Scientist: The site on this Arachis thioredoxin sets an exposed tryptophan and a pair of cysteines among hydrophobic, charged and bare backbone groups. How does a nanobody cover the greasy parts without stranding the polar ones?

The target is: MCGTAITEINETQFNDTVLKANRSVLVEFVANWCGPCRLISPTMESLTQEYEDRLTVTKVDHDANPRLIEEYKVYELPTLIHFKNGQEVPESRRESAITKVKLKDYVDALLESISIS

The starting nanobody, numbered sequentially like the target, is: QVQLVESGGGSVQAGGSLRLSCAASGTISSLYAVGWFRQAPGKEREGVAALWIEYGATYYADSVKGRFTVSLDNAKNTVYLQMNSLKPEDTALYYCAAAVVSRAPKSLESLMDYWGQGTQVTVSA

Here is the predicted structure of the unmutated complex.
């Protein structure tokens, strides 16, 4: 009921949860040792709750999911990728130097692309 | 090229404290991240603590969380690891390491470009 936490998914869940989704999915690639990932985590949780009616937000652990990392060439952490209609949305990738301010800017742009305001 | 020199290691009884220092040859505030690693005899080297310089973000291994603190003194061009409530299992060779830029790491260790020679910490029961 109070499911505001971002759902973690693995390689076996990715196809059904992300690629076959009927709505936009924002995927966050993270790792436990990643300080910047931990820094933006509260903001990611807030965004998940705020936009749950229009956007699904998931996270993938970098260390546990090497095939996804290799397939999507996740070269920096954190990495955000927007998926829609089974495909990575062109130019949606945001990597590394993601601050809380830059994250808000990114989500505002994403929301405009899915006709929020 | 960055050279890193650790100091502050030594012997201490369980429950004691030590502060390790890592002095850098270049400007430490221009680095992406600095980390502390340790390797006990017969074990793999493990990440203990890290500081992402510009972000101010930190990481601590679960085994040291609440006991160790990483910090930066820009004026002295030095990163510190304050180790409190030391336990015999903290006995290891401690390394300072630095990353110059962000890149595709598979681990905290693989992020690091430059390594110090290490300083020994021994904790007696």
């Amino acid at each position: 009921m109070c499911g505001t936490a971002i759902t973690e998914i693995n390689e076996t869940q990715f196809n059904d949860t992300v690629l076959k989704a009927n709505r936009s999915v924002l995927v966050e690639f993270v790792a436990n040792w990643c300080g910047p990932c931990r820094l933006i985590s509260p903001t990611m949780e807030s965004l998940t709750q705020e936009y749950e009616d229009r956007l699904t937000v998931t996270k993938v652990d970098h260390d546990a999911n090497p095939r996804l990392i290799e397939e999507y060439k996740v070269y920096e952490l954190p990495t955000l990728i927007h998926f829609k209609n089974g495909q990575e949305v062109p130019e949606s990738r945001r990597e590394s130097a993601i601050t809380k301010v830059k994250l808000k800017d990114y989500v505002d742009a994403l929301l405009e692309s899915i006709s929020i305001s | 090229q960055v050279q890193l020199v650790e100091s502050g290691g030594g012997s201490v009884q369980a429950g004691g404290s030590l502060r390790l220092s890592c002095a850098a040859s270049g400007t430490i505030s221009s680095l992406y991240a600095v980390g502390w690693f340790r390797q006990a005899p017969g074990k793999e080297r493990e990440g203990v603590a890290a500081l992402w310089i510009e972000y101010g973000a930190t990481y601590y291994a679960d085994s040291v969380k609440g006991r160790f603190t990483v910090s930066l003194d820009n004026a002295k061009n030095t990163v510190y690891l304050q180790m409190n409530s030391l336990k015999p299992e903290d006995t290891a060779l401690y390394y300072c390491a630095a990353a110059v830029v962000s890149r595709a790491p598979k681990s905290l260790e693989s992020l690091m470009d430059y390594w110090g020679q290490g300083t020994q910490v021994t904790v007696s029961a």

Colleague: We can compare replacements with the incumbent, the best design so far. All structures and outcomes here are computed, with nothing measured.

Scientist: In CDR2, the binder's Trp52 lies against target Trp33, Cys34, Gly35 and Pro36. Is Trp52→Met predicted to bind worse than the starting design?

Colleague: Yes, worse, with no reliable pose. A flexible methionine probably cannot replace the broad ring covering that stretch.

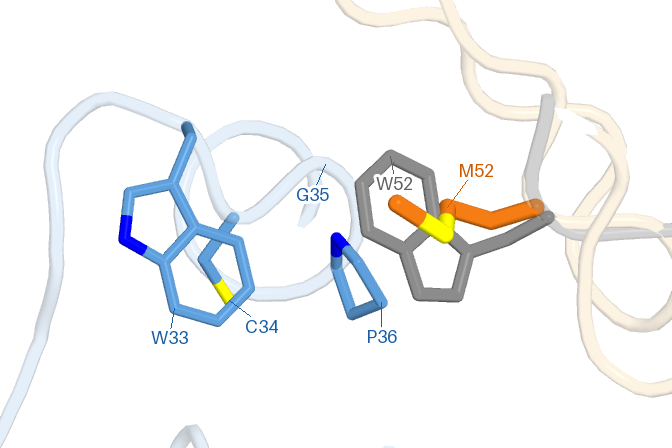
Trp52→Met laid onto the earlier pose near target Trp33 to Pro36, with the old side chain gray, the new orange and target residues blue. In every panel, a dashed line is a polar contact in that particular model; the text counts only contacts that most of the models share.

Scientist: Ala57, also in CDR2, touches target Gly35, Pro36 and Leu39. Does Ala57→Thr make a weaker predicted binder?

Colleague: No, an equivalent one, so alanine stays. Threonine loses Pro36 but hydrogen-bonds to Gly35's backbone. The binder's Thr58 backbone bonds to target Arg38, and its Lys65 no longer sits near that like charge. These apparent gains bring no net benefit.

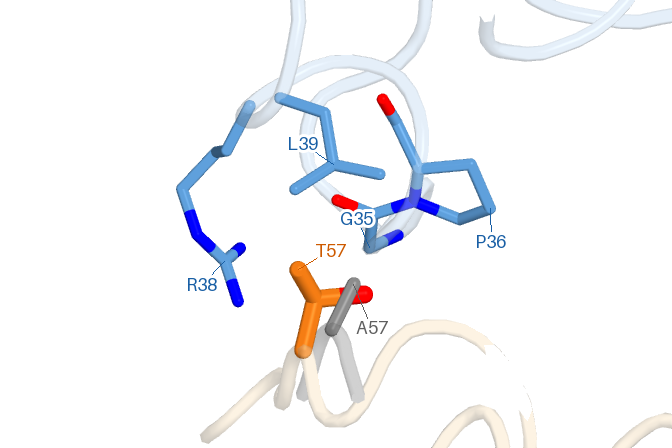
Ala57→Thr with target Gly35, Pro36, Arg38 and Leu39.

Scientist: Tyr32 in CDR1 only grazes target Pro36 and Leu77. Does Tyr32→Asn weaken or strengthen the modelled grip?

Colleague: It weakens it, and no dependable pose emerges. Such light contact hardly explains that; perhaps the ring supports the binding loops.

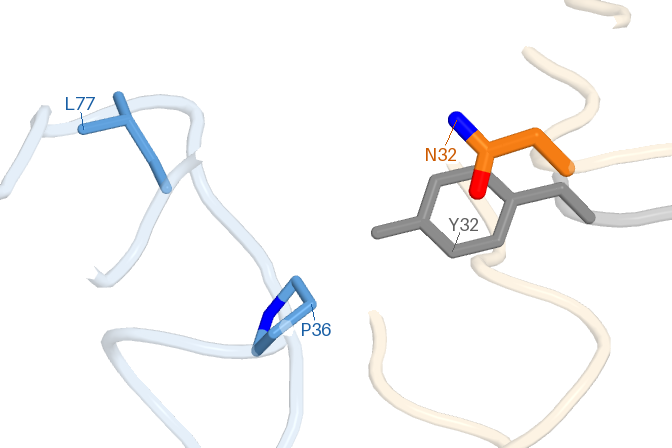
Tyr32→Asn with target Pro36 and Leu77.

Scientist: Leu108 in CDR3 rests on target Trp33. Tell me whether Leu108→Val leaves predicted binding better or worse.

Colleague: Worse, and the placement becomes uncertain. Valine may be too short to reach the indole.

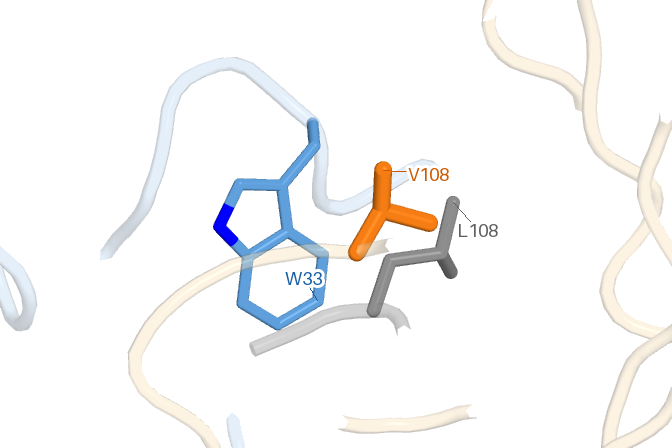
Leu108→Val with target Trp33.

Scientist: Tyr55 in CDR2 contacts target Pro36 and Ala97, hydrogen-bonding to the latter's backbone. Is Tyr55→Val expected to bind worse?

Colleague: No, better, and it becomes the incumbent. Valine gives up that bond and nestles against Leu39 and Ala97. In CDR3, Ser102 gains a hydrogen bond to target Glu76, while Pro105 loses its backbone bond to target His62. A compact hydrophobe seems to let the binder settle more favorably.

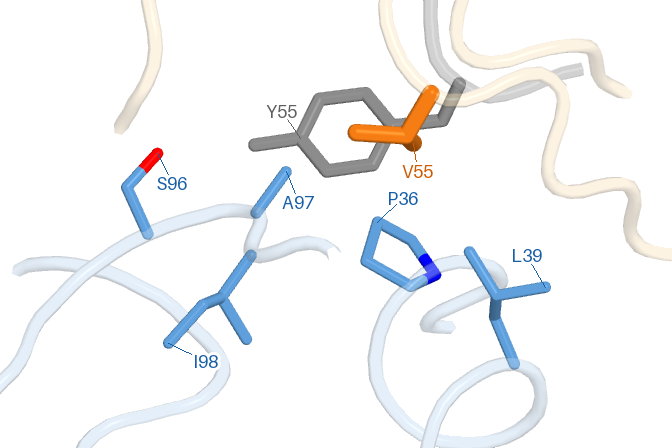
Tyr55→Val with target Pro36, Leu39, Ser96, Ala97 and Ile98.

Scientist: Ser107 in CDR3 just brushes target Trp33. Does Ser107→Arg lower the predicted affinity?

Colleague: It raises it, so arginine is carried forward. Its own contact remains faint, but neighboring Lys106 gains a backbone hydrogen bond to Trp33. The benefit may come through loop shape.

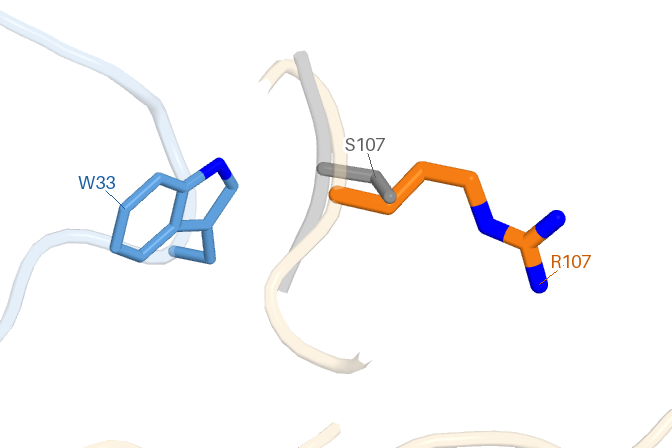
Ser107→Arg with target Trp33.

Scientist: CDR2's Tyr59 leans on target Trp33. Does Tyr59→His loosen or tighten the computed grip?

Colleague: It tightens it, and joins the incumbent. Histidine keeps the Trp33 contact and adds a hydrogen bond to target Arg38. It plausibly suits this spot because a neutral imidazole offers both a flat face and an acceptor nitrogen.

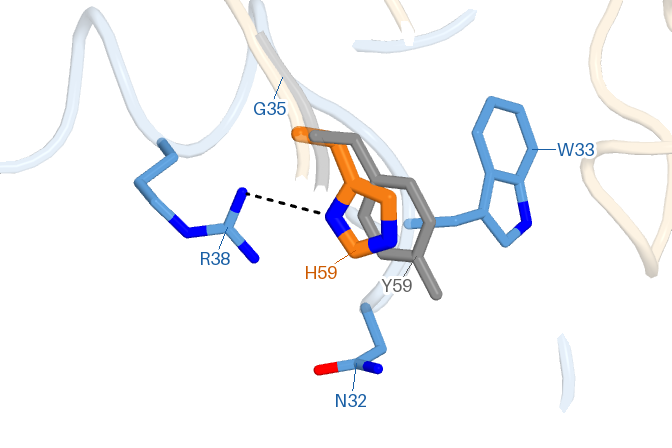
Tyr59→His with target Asn32, Trp33, Gly35 and Arg38.

Scientist: The binder's Ser102 now lies against target Glu76 and hydrogen-bonds to it and Ser96. Tell me whether Ser102→Ala binds better or worse in the predictions.

Colleague: Far worse. Alanine still touches Glu76, but both bonds vanish, as does a contact the incumbent's Tyr32 makes with target Ala97. The hydroxyl appears to anchor this polar patch.

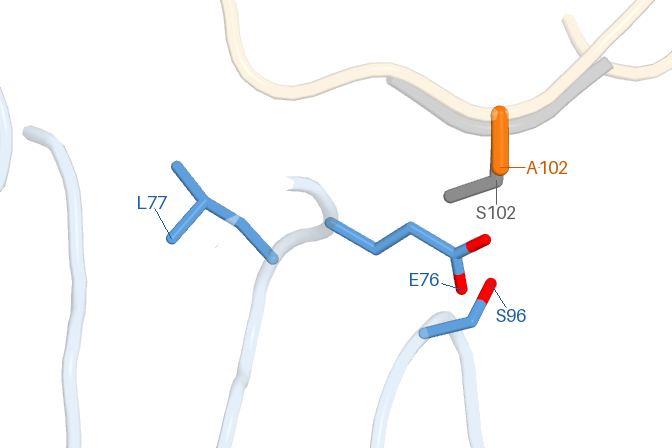
Ser102→Ala with target Glu76, Leu77 and Ser96.

Scientist: Ala104 in CDR3 sits among target His62, Tyr75, Glu76 and Leu77, its backbone bonded to His62 and to Tyr75's backbone. Is Ala104→Val a worse predicted binder?

Colleague: Yes, much worse. Valine keeps those neighbors and the Tyr75 bond, and the binder's Val55 gains target Pro36. But the His62 bond goes, along with Lys106's bond to target Trp33. The extra bulk probably nudges the loop out of alignment.

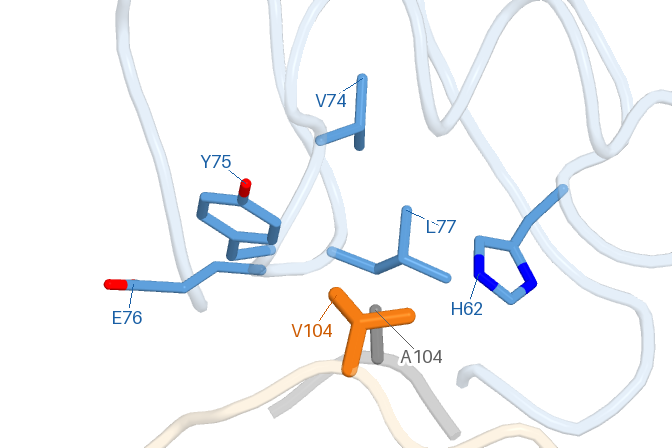
Ala104→Val with target His62, Val74, Tyr75, Glu76 and Leu77.

Scientist: Next along CDR3, Pro105 presses against target Trp33. Would Pro105→Glu be expected to weaken binding?

Colleague: Yes, greatly. The new residue's backbone bonds to Trp33, but the ring contact disappears. Binder Tyr32 and Val55 lose target Ala97 and Thr99 respectively, and Ala104 loses its His62 bond. Proline likely stiffens the loop as well as covering the indole.

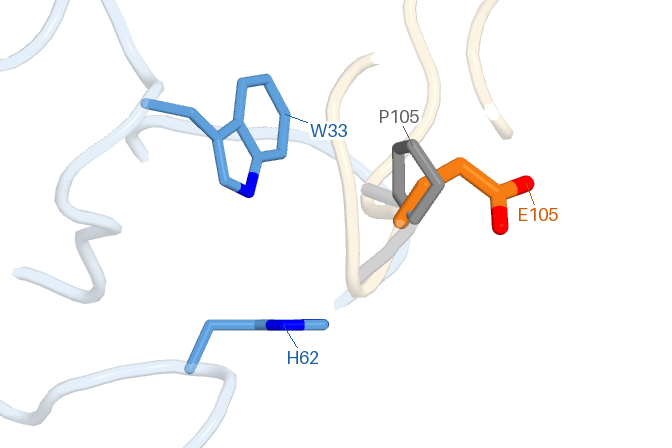
Pro105→Glu with target Trp33 and His62.

Scientist: Besides its backbone bond to target Trp33, the binder's Lys106 lies along target Asp63. Does Lys106→Thr weaken or strengthen the predicted hold?

Colleague: It weakens it. Threonine loses the bond and only skims both residues. A long, positive side chain presumably suits the aspartate better.

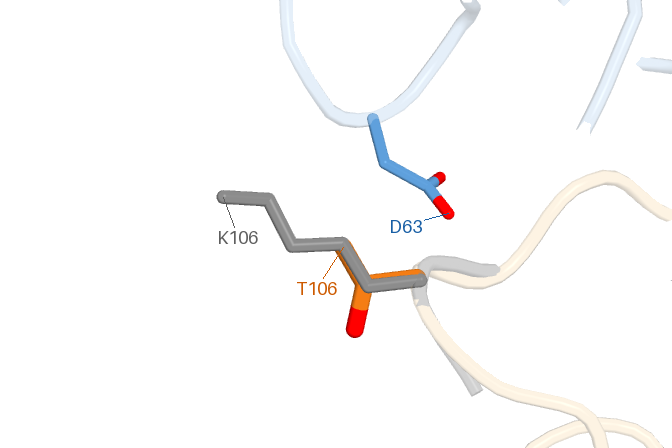
Lys106→Thr with target Asp63.

Scientist: Asp113 in CDR3 has no lasting contact with the target. Tell me whether Asp113→Lys improves or worsens modelled binding.

Colleague: It worsens it sharply. Lysine makes no lasting contact either, yet Ser102's bond to target Glu76 and Lys106's to target Trp33 are lost. The charge reversal may disturb CDR3 from within.

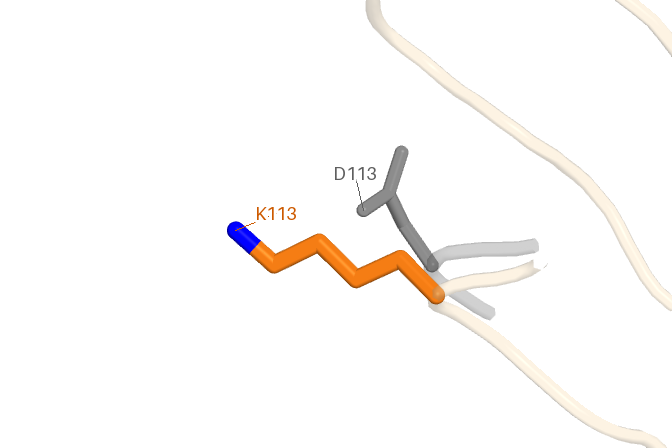
Asp113→Lys, with no target residue close enough to draw.

Scientist: Val100 in CDR3 also stays clear of the target. Is the Val100→Arg mutant predicted to be worse than the incumbent?

Colleague: No, they're comparable, and valine stays. Arginine finds no steady partner on the target, and its charge may simply face solvent.

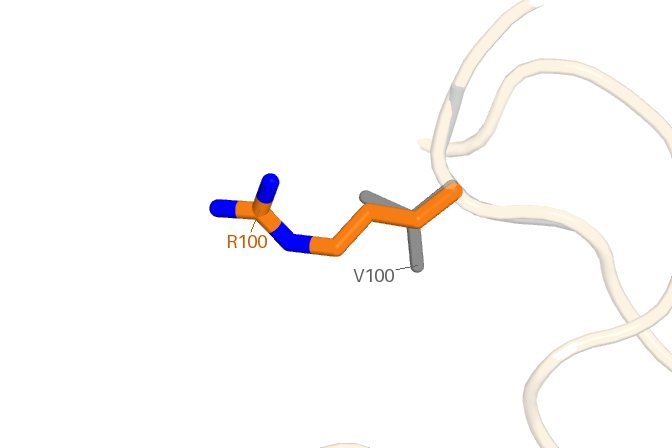
Val100→Arg, with no target residue within drawing range.

Scientist: The incumbent's Val55 now touches target Leu39, Ala97, Ile98 and Thr99. Does Val55→Phe make a weaker predicted binder?

Colleague: Yes, far weaker. Phenylalanine retains only Ala97, which the binder's Tyr32 loses. Since tyrosine also trails valine here, the recess seems too tight for an aromatic ring.

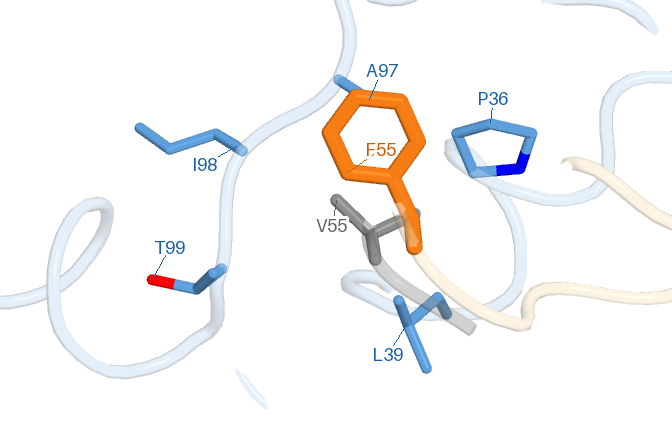
Val55→Phe with target Pro36, Leu39, Ala97, Ile98 and Thr99.

Scientist: Leu111 in CDR3 has only glancing contact with target Trp33. Does Leu111→Ile weaken or strengthen the computed grip?

Colleague: It weakens it severely. The glancing contact persists, while binder Tyr32 loses target Ala97 and Val55 loses target Thr99. The local contacts don't explain this; branching nearer the backbone might reshape the loop.

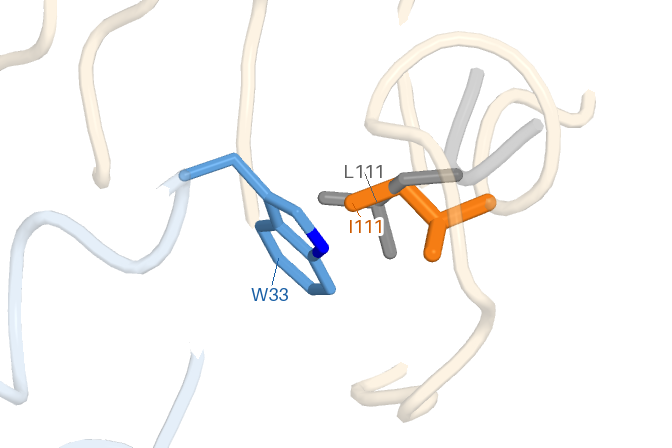
Leu111→Ile with target Trp33.

Scientist: Which design comes out best overall?

Colleague: The one carrying Tyr55→Val/Tyr59→His/Ser107→Arg. It is predicted to bind far better than the start, though its modelled interface is only moderately confident.

Its sequence is: QVQLVESGGGSVQAGGSLRLSCAASGTISSLYAVGWFRQAPGKEREGVAALWIEVGATHYADSVKGRFTVSLDNAKNTVYLQMNSLKPEDTALYYCAAAVVSRAPKRLESLMDYWGQGTQVTVSA

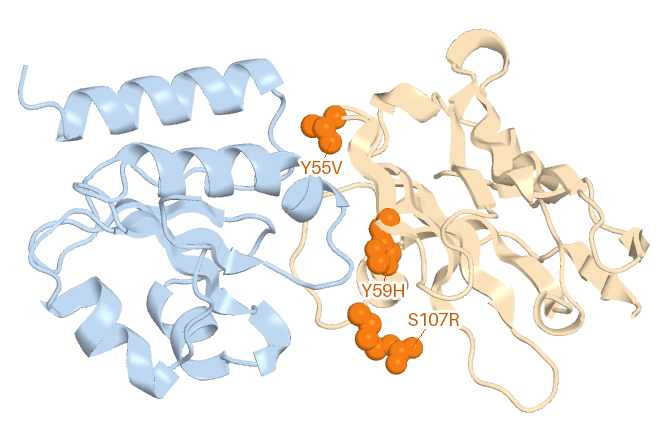
The final complex, with the target pale blue, the binder pale orange and side chains that differ from the start as orange spheres.

Scientist: So what does this target want from a binder?

Colleague: The predictions favor surrounding its Trp33 with rings and hydrophobes: the binder's Trp52, Pro105 and Leu108, plus His59, which also bonds to target Arg38. They favor a compact hydrophobe at binder position 55, a hydroxyl at 102 for target Glu76 and Ser96, a small alanine at 104 where the backbones meet, and lysine at 106 beside target Asp63. Arginine at 107 seems to help indirectly.

They disfavor aromatics at 55, added bulk at 104, and losing the rings at 52 and 105. The binder's Tyr32, Leu111 and Asp113 also look worth preserving: despite little or no target contact, each replacement tried there lowers predicted binding.